# Side-chain changes at the interface of an antibody Fv with HPr

The target is the phosphocarrier protein HPr from Mycoplasmatota, a small component of the bacterial sugar phosphotransferase system. The site considered here is a largely helical surface, bordered by loops and strands, where exposed hydrophobic side chains lie among polar and basic ones.

Target sequence: MKDLTVTIIDPIGLHARPASFVASEASKYKSEILLTHNKIGRSGNLKSIMNILTLGIKKNDSITIKFNGEDESEALEGVKKSLIDNNIIEG

Starting antibody Fv: VH: QVQLVQSGAEVKKPGASVKVSCKASGYTSTDYLMHWVRQAPGQGLEWMGRIFVDIGMTKYAPRLQDRVTMTRDTSTSTVYMELSSLRSEDTAVYYCARLLFREDDYWGQGTTVTVSS VL: DVVMTQSPLSLPVTLGQPASISCKSSQSLDSPLEPAFVNWFQQRPGQSPRRLIYEISYRDSGVPDRFSGSGSGTDFTLKISRVEAEDVGVYYCMQFNEDSSTFGQGTRLEIK

The two are predicted to dock like this:
Amino acid sequence: MKDLTVTIIDPIGLHARPASFVASEASKYKSEILLTHNKIGRSGNLKSIMNILTLGIKKNDSITIKFNGEDESEALEGVKKSLIDNNIIEG
Amino acid sequence: QVQLVQSGAEVKKPGASVKVSCKASGYTSTDYLMHWVRQAPGQGLEWMGRIFVDIGMTKYAPRLQDRVTMTRDTSTSTVYMELSSLRSEDTAVYYCARLLFREDDYWGQGTTVTVSS
Amino acid sequence: DVVMTQSPLSLPVTLGQPASISCKSSQSLDSPLEPAFVNWFQQRPGQSPRRLIYEISYRDSGVPDRFSGSGSGTDFTLKISRVEAEDVGVYYCMQFNEDSSTFGQGTRLEIK
Repeated sequence: MKDLTVTIIDPIGLHARPASFVASEASKYKSEILLTHNKIGRSGNLKSIMNILTLGIKKNDSITIKFNGEDESEALEGVKKSLIDNNIIEG
Repeated sequence: QVQLVQSGAEVKKPGASVKVSCKASGYTSTDYLMHWVRQAPGQGLEWMGRIFVDIGMTKYAPRLQDRVTMTRDTSTSTVYMELSSLRSEDTAVYYCARLLFREDDYWGQGTTVTVSS
Repeated sequence: DVVMTQSPLSLPVTLGQPASISCKSSQSLDSPLEPAFVNWFQQRPGQSPRRLIYEISYRDSGVPDRFSGSGSGTDFTLKISRVEAEDVGVYYCMQFNEDSSTFGQGTRLEIK
């Protein structure tokens, strides 16, 4: 299992548009990919736009993403790149 | 303040199609989720589907997915719901609704569609 | 598809008395998604619906605190601590998941 902890810089947070890009990227991998909103302790499936949106992640919130599966290293790198490319986190 | 204004009432024959519009005002962002919900006379609410307006991504109720299409025009802040192959059982009031998590909901005034021979 | 079953379907209540509406899902809403996504709506006569409760127990803005929601698993409840004349209408529960949303059949609340 691998994890990634980051802080959200998007002014609106992890809203519908950036959530759709990240969920699409996450869906390319076989690994389970779990997103946790660290302040409130809620988690959701990063492959699901609806799960992401229910977490209410805002600018400056800390999140942790956990990757568990045979392609977990590729999944981490792909998801991290997607987050950076979409200006959700700093590169 | 956000308002959702729908197109006017329609009378259709079986086999025809109907396209209902829902125009948002008082909110200029396209980053929202629009639901369509209908209500047959004397019946409860039925969810028809939803569209992420900004990206155009849709999900439809399984019972309707062969006949329903939801689209948007971001330049006019308008969402459309089209239902084809109309039947008498499609007679209903059709609502658009902006239903976001942890934010106030907004509903259109409803559009009556009557399907009769 | 998740089926939401409401009871009772008709609820006559004396003004000022409590009311309780039950909604049961055909499958647990706890798994595999962490929070249950159950909302409650009110539809007054001749009006569009409005949401009262989101995510089981959170009241929307402007909803009086006499309305409360609770539940988990398959069993969810909307309570009104003291019914007022303005509460007349039909109440719906709704669940949603990644693929779809489902309403209960509705509970008509009337003052007797």

All structures and effects on binding are computed, not measured. Residues are numbered sequentially along each chain, without an antibody numbering scheme, and binder residues are labelled heavy or light. Each candidate is made from the best design so far and compared with it.

## 1. Heavy D54P and light N97S/E98G

The predicted effect of heavy D54P with light N97S/E98G on affinity is strongly detrimental. Beforehand, heavy D54 in CDR-H2 forms a salt bridge with target R17. In CDR-L3, light E98 hydrogen-bonds to target S48 and the M50 backbone, while light N97 only grazes target M50. The variant cannot be placed reliably on the target. Losing both carboxylates is a plausible cause, although no change is isolated, and the starting design stays.

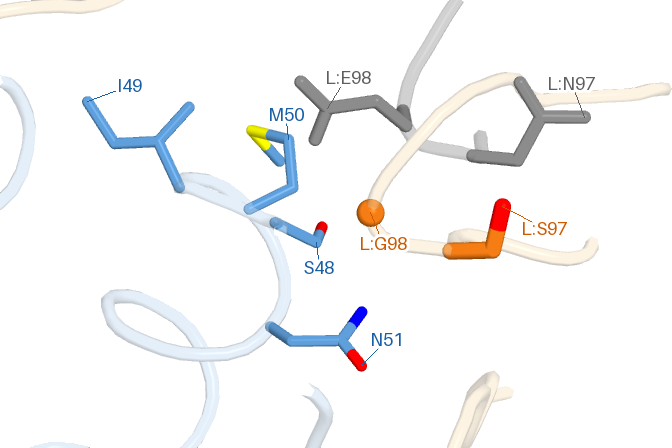
Light E98G and N97S near target S48, I49, M50 and N51, with old side chains in gray, new ones in orange and target residues in blue. Dashes in these pictures mark polar contacts in a single prediction; the description keeps to bonds found in a majority of the models.

## 2. Light Y58F

In terms of predicted binding, the light Y58F variant is essentially unchanged. Either ring at this CDR-L2 position merely brushes target R42, suggesting that the hydroxyl contributes little at this stage. Elsewhere, heavy D31 loses its hydrogen bond to target H15 without evident cost. The change is not kept.

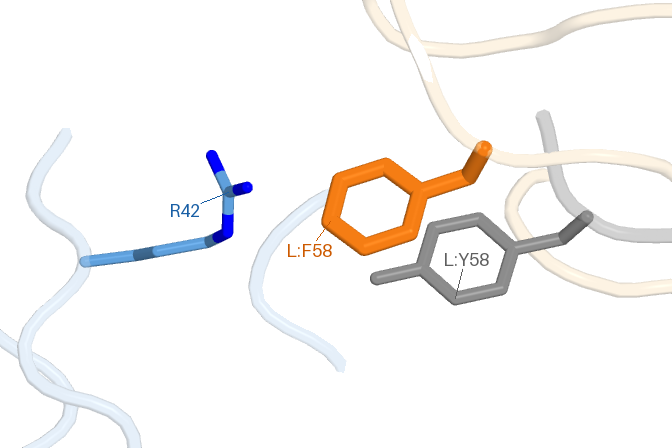
Light Y58F beside target R42.

## 3. Heavy F101T

The binder with heavy F101T is a weaker predicted hit than the best design so far. In CDR-H3, the phenylalanine rests against target M50, L53 and T54, whereas threonine scarcely reaches the latter two. Heavy I55 also loses contact with target R17. A small polar side chain probably leaves this mostly hydrophobic patch poorly covered, and phenylalanine stays.

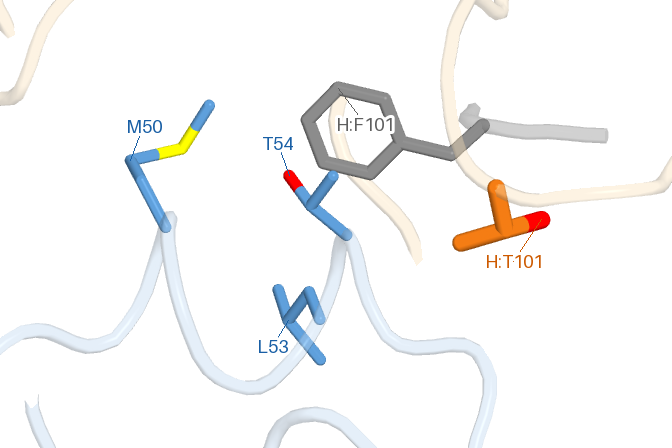
Heavy F101T with target M50, L53 and T54.

## 4. Heavy D54E

Introduced into this binder, heavy D54E is a predicted improvement for binding. Glutamate preserves the packing and salt bridge that aspartate makes with target R17. It adds backbone-mediated hydrogen bonds with that residue, a hydrogen bond to target H15, and packing against target H15 and A16. The extra methylene seems to let the acid reach further into this loop-to-helix junction.

Elsewhere, light E34 gains a hydrogen bond to target N51 and light E98 meets target M50, while heavy D31 loses its bond to target H15. The change is carried forward.

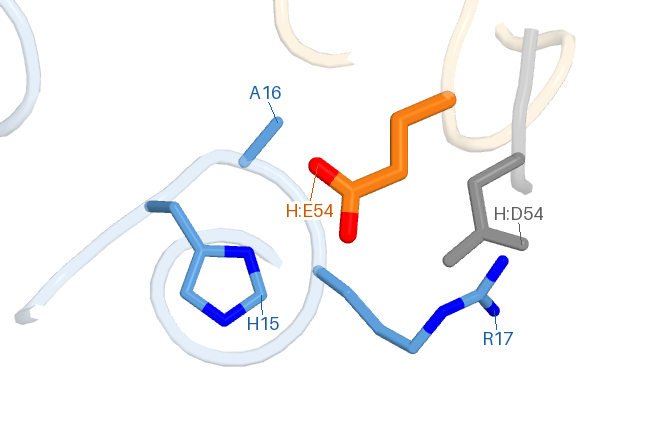
Heavy D54E with target H15, A16 and R17.

## 5. Heavy E54L

In the heavy E54L variant, modelled recognition of the target is poorer. Leucine retains only a marginal contact with target R17, giving up the salt bridge and the hydrogen bonds around target H15 and R17. Comparable bulk apparently cannot replace a carboxylate here, and glutamate is retained.

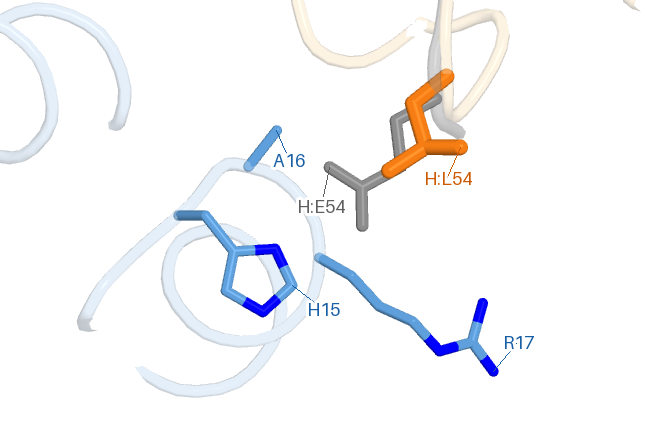
Heavy E54L beside target H15, A16 and R17.

## 6. Light F37Y

Of the best design so far and the light F37Y variant, neither is predicted to be the better binder. Both rings at this CDR-L1 position lie against target T54. Tyrosine adds a hydrogen bond to it, and light F96 gains contact with the same residue. The new bond may only repay the cost of removing water from the hydroxyl. The change is set aside.

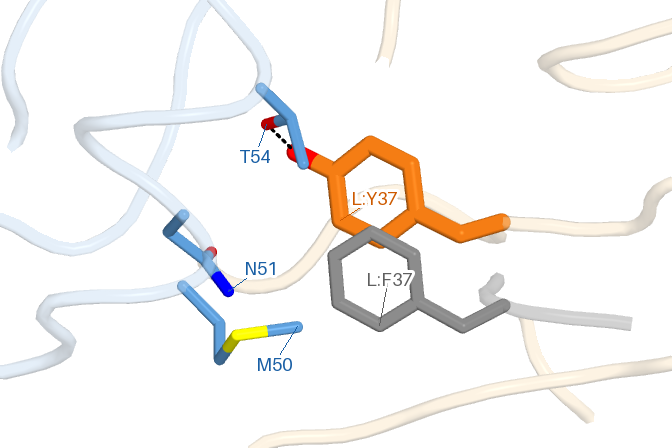
Light F37Y with target M50, N51 and T54.

## 7. Heavy E54D/R102G and light E34R

The expected effect of heavy E54D/R102G with light E34R on affinity is severely detrimental. These changes shorten the acid facing target R17, remove a CDR-H3 arginine that contacts target R42 and bonds to the T54 backbone, and reverse the charge of a CDR-L1 residue bonded to target N51. No dependable binding geometry emerges. Because the starting design is placed on the target with heavy D54, that reversion alone seems unlikely to explain the result. None of the changes is kept.

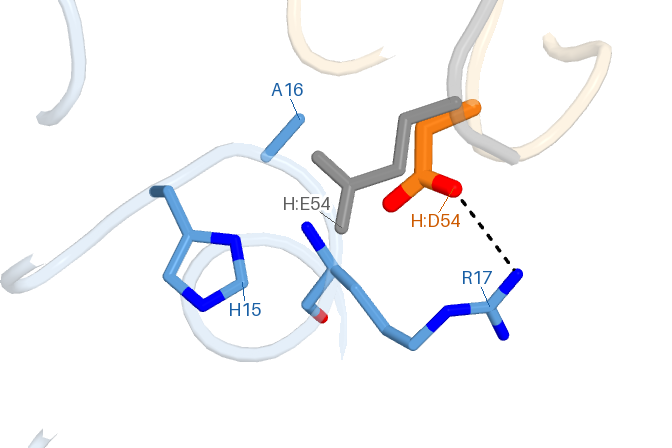
Heavy E54D near target H15, A16 and R17.

## 8. Heavy D31S/E54D and light E98Y

In computed binding, the variant with heavy D31S/E54D and light E98Y is greatly impaired. Before the changes, heavy D31 in CDR-H1 contacts target H15 and the A16 backbone, heavy E54 engages target H15 to R17, and light E98 bonds to target S48 and the M50 backbone. The new arrangement is too uncertain to interpret. Disturbing acidic anchors on both chains at once is a likely cause, and the candidate is discarded.

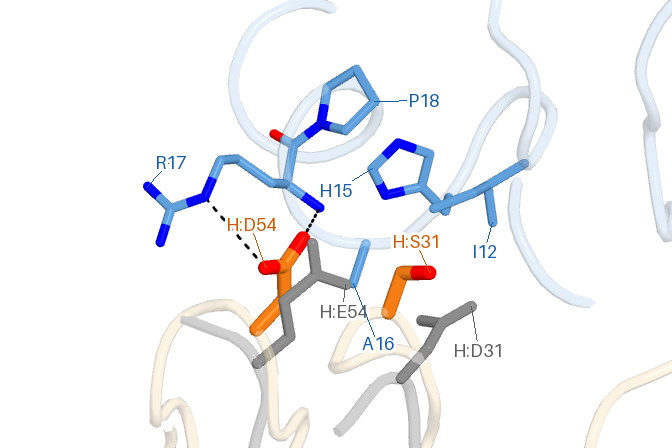
Heavy E54D and D31S with target I12, H15, A16, R17 and P18.

## 9. Light F37L

The binder with light F37L is a stronger predicted hit than the best design so far. Leucine sits against target T54 just as phenylalanine does, so the visible differences lie elsewhere. Light E34 moves its hydrogen bond and packing from target N51 to N45, and light Y58 gains a hydrogen bond to target R42. The smaller side chain may let the light chain settle against the target's strand. The change is adopted.

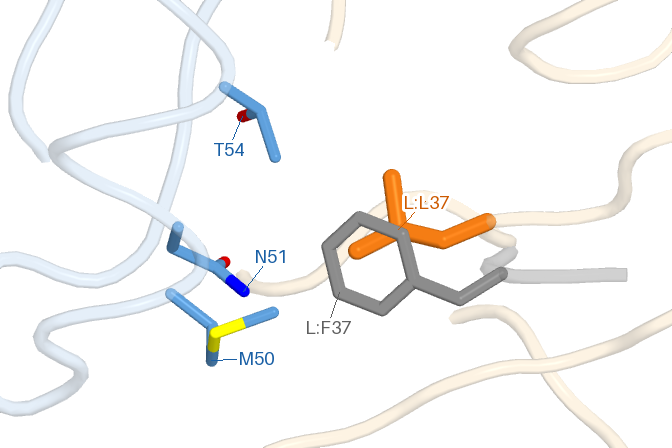
Light F37L beside target M50, N51 and T54.

## 10. Heavy M57L

Introduced into this binder, heavy M57L is expected to be neutral for binding. The CDR-H2 methionine leans on target I49, which the shorter, branched leucine hardly reaches. This contact therefore appears to matter little, and methionine remains.

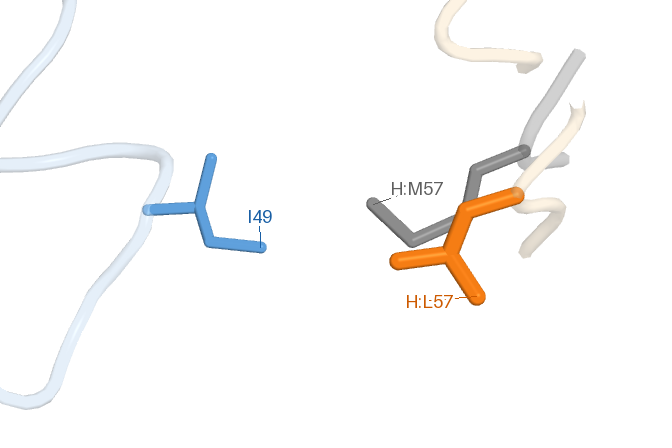
Heavy M57L beside target I49.

## 11. Light E98D

In the light E98D variant, predicted recognition of the target is better. Both acids hydrogen-bond to target S48 and the backbone of I49 and M50, and both pack against target S48 and M50, so the contacts do not explain the gain. Backbone amides at the start of a helix generally suit a carboxylate, and the shorter aspartate may lose less flexibility on engaging them. It is carried forward.

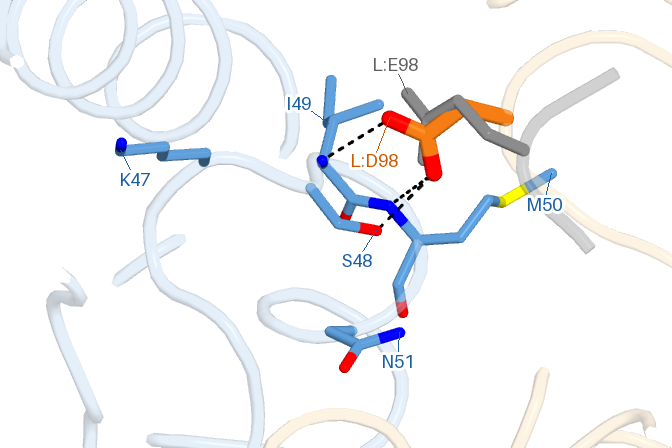
Light E98D with target K47, S48, I49, M50 and N51.

## 12. Heavy R50Y

Between the heavy R50Y variant and the best design so far, the better predicted binder is the existing design. Arginine and tyrosine at this CDR-H2 position both touch target M50, and no altered contact accounts for the decline. Arginine is retained.

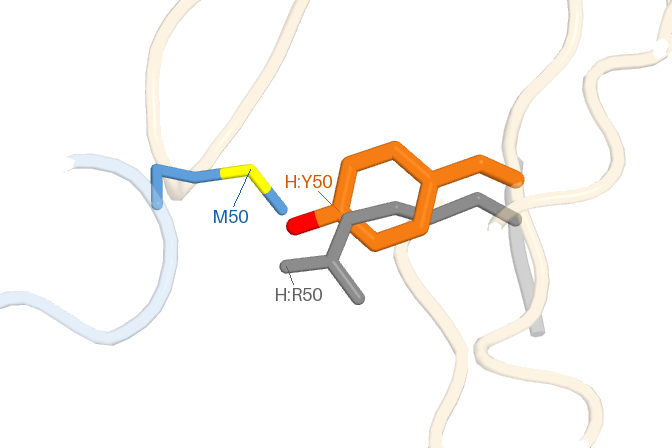
Heavy R50Y beside target M50.

## 13. Light L33I/E34S/I56V

The computed effect of light L33I/E34S/I56V on affinity is beneficial. In CDR-L1, light I33 preserves the leucine's packing against target E32, L34 and N45, along with its main-chain hydrogen bond to N45. Light S34 keeps a hydrogen bond to target N45 but loses the glutamate's packing. Light position 56, in CDR-L2, makes no persistent target contact in either form.

Heavy E54 gains packing with target H15 while losing a bond to the R17 backbone, and light L37 reaches target M50. Removing an acid near target E32 might ease repulsion, but the contributions cannot be separated. All three changes are kept.

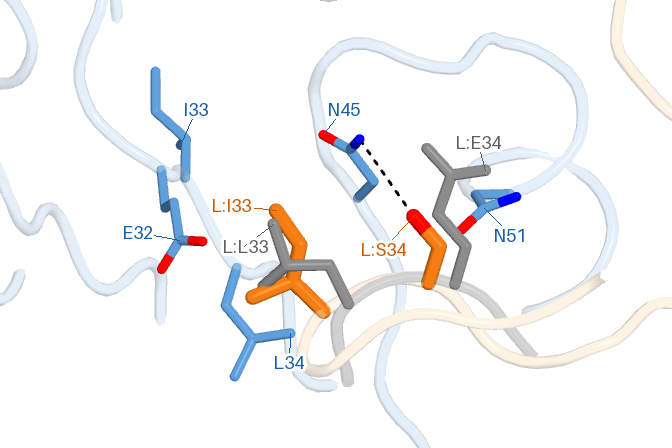
Light L33I and E34S with target E32, I33, L34, N45 and N51.

## 14. Heavy R50Y and light S34R/D98K

In modelled binding, the variant with heavy R50Y and light S34R/D98K is severely impaired. It has no trustworthy placement on the target. Lysine replaces the acid that accepts hydrogen bonds around target S48 to M50, and a bulky arginine replaces the serine bonded to target N45. Either could be disruptive, and heavy R50Y, at the fringe of target M50, is already unfavorable alone in candidate 12. The changes are dropped.

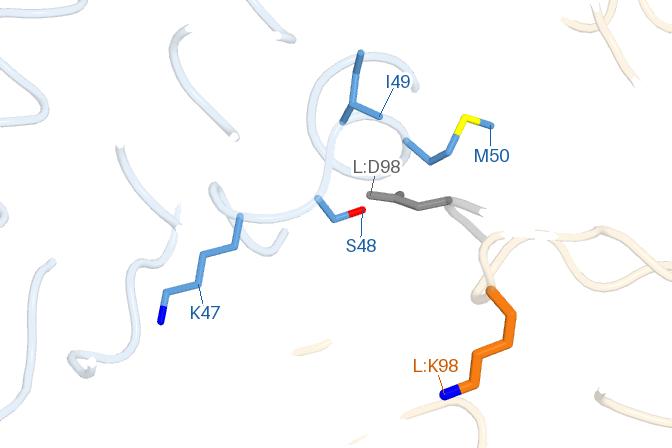
Light D98K, overlaid on the earlier design's pose, with target K47, S48, I49 and M50.

## 15. Heavy L100F/R102Y and light F96E

The binder with heavy L100F/R102Y and light F96E is a stronger predicted hit than the best design so far. In CDR-H3, heavy F100 reaches target L53, where leucine has no stable contact. Heavy Y102 gives up the arginine's bond to the target T54 backbone and lies against target T54 and G56, removing a positive charge from beside target R42. In CDR-L3, light E96 keeps contact with target M50 but not T54.

Elsewhere, heavy E54, heavy M57 and light E55 gain packing with target A16, I49 and T54, respectively, while target M50 loses its contact with light L37 and its backbone bond to light D98. Broader aromatic coverage and reduced repulsion plausibly explain the gain, though no single change can be credited. All three are carried forward.

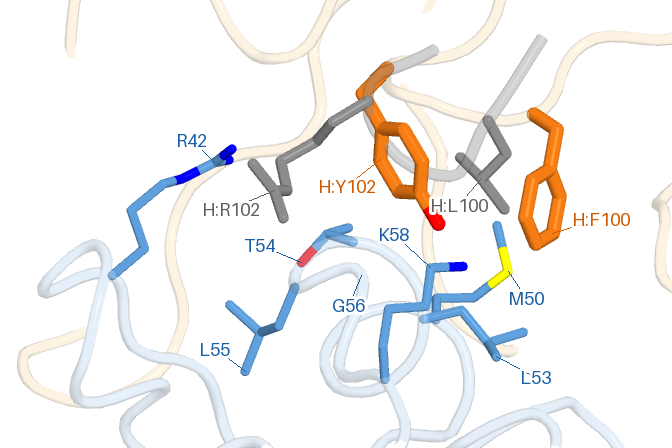
Heavy R102Y and L100F with target R42, M50, L53, T54, L55, G56 and K58.

## 16. Heavy F52V

Introduced into this binder, heavy F52V is predicted to be neutral for binding. The CDR-H2 phenylalanine covers target I49 and L53, whereas valine only skims target A16, and light E96 loses contact with target M50. The contacts do not show why these losses are tolerated. Phenylalanine stays.

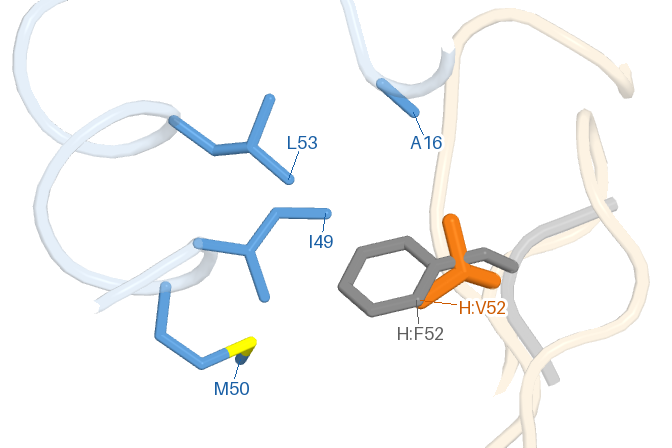
Heavy F52V with target A16, I49, M50 and L53.

## 17. Heavy Y102T and light P35K/D98E

In the variant with heavy Y102T and light P35K/D98E, computed recognition of the target is poorer. Heavy T102 loses the tyrosine's packing against target T54 and G56. In CDR-L1, light K35 replaces a proline that scarcely meets the target and forms hydrogen bonds with target S43, N51 and T54, but it brings positive charge close to target R42. Light E98 keeps the aspartate's contacts and adds a bond to the target M50 backbone, yet reverses the change favored in candidate 11.

Light L37 regains target M50, while heavy E54 loses packing with target A16 and R17, and heavy M57 with target I49. Lost packing and renewed repulsion may together outweigh the added hydrogen bonds. The candidate is not adopted.

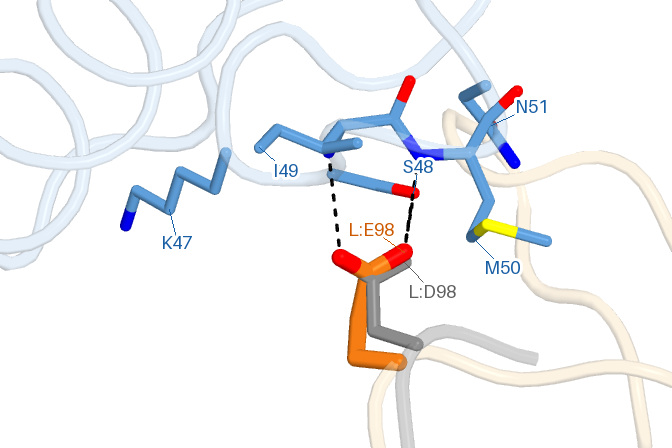
Light D98E with target K47, S48, I49, M50 and N51.

## The resulting design and the preferences of the site

The best design overall is candidate 15, which is predicted to bind far better than the starting Fv. It carries heavy D54E/L100F/R102Y and light L33I/E34S/F37L/I56V/F96E/E98D.

Final sequence: VH: QVQLVQSGAEVKKPGASVKVSCKASGYTSTDYLMHWVRQAPGQGLEWMGRIFVEIGMTKYAPRLQDRVTMTRDTSTSTVYMELSSLRSEDTAVYYCARLFFYEDDYWGQGTTVTVSS VL: DVVMTQSPLSLPVTLGQPASISCKSSQSLDSPISPALVNWFQQRPGQSPRRLIYEVSYRDSGVPDRFSGSGSGTDFTLKISRVEAEDVGVYYCMQENDDSSTFGQGTRLEIK

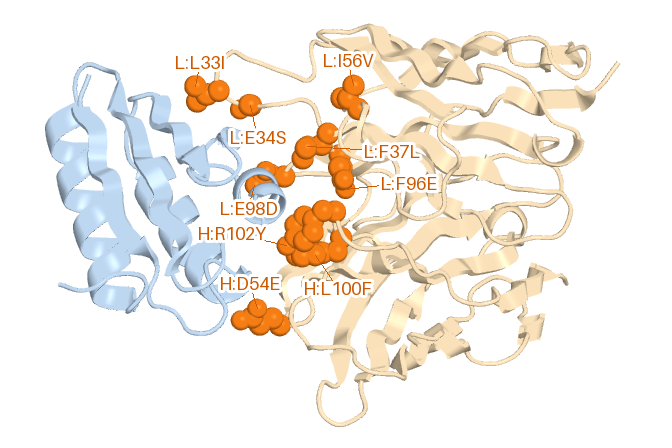
The whole final complex, with the target in pale blue, the binder in pale orange and side chains that differ from the start as orange spheres.

The predictions favor two acidic anchors, each with its own preferred length. Glutamate suits heavy position 54, facing target H15 to R17, and aspartate suits light position 98, facing target S48 and the adjoining helix backbone. Between them, the patch around target M50, L53 and T54 favors aromatic coverage from CDR-H3. Heavy F101 has direct support, whereas heavy F100 and Y102 are favored only as part of a combination. Leucine is preferred to an aromatic ring at light position 37, and arginine to tyrosine at heavy position 50. Heavy positions 52 and 57 tolerate the aliphatic replacements tried.

Along the strands, the favored design meets target N45 with light I33 and a small polar light S34, and target R42 with light E55 and Y58. The predictions argue against removing the acidic anchors or shrinking heavy F101. More tentatively, since the evidence comes from combined changes, they disfavor positive charge near target R42 or at light positions 34 and 98. An added hydrogen bond does not by itself ensure better predicted binding, and side-chain length, charge and packing appear to matter at least as much.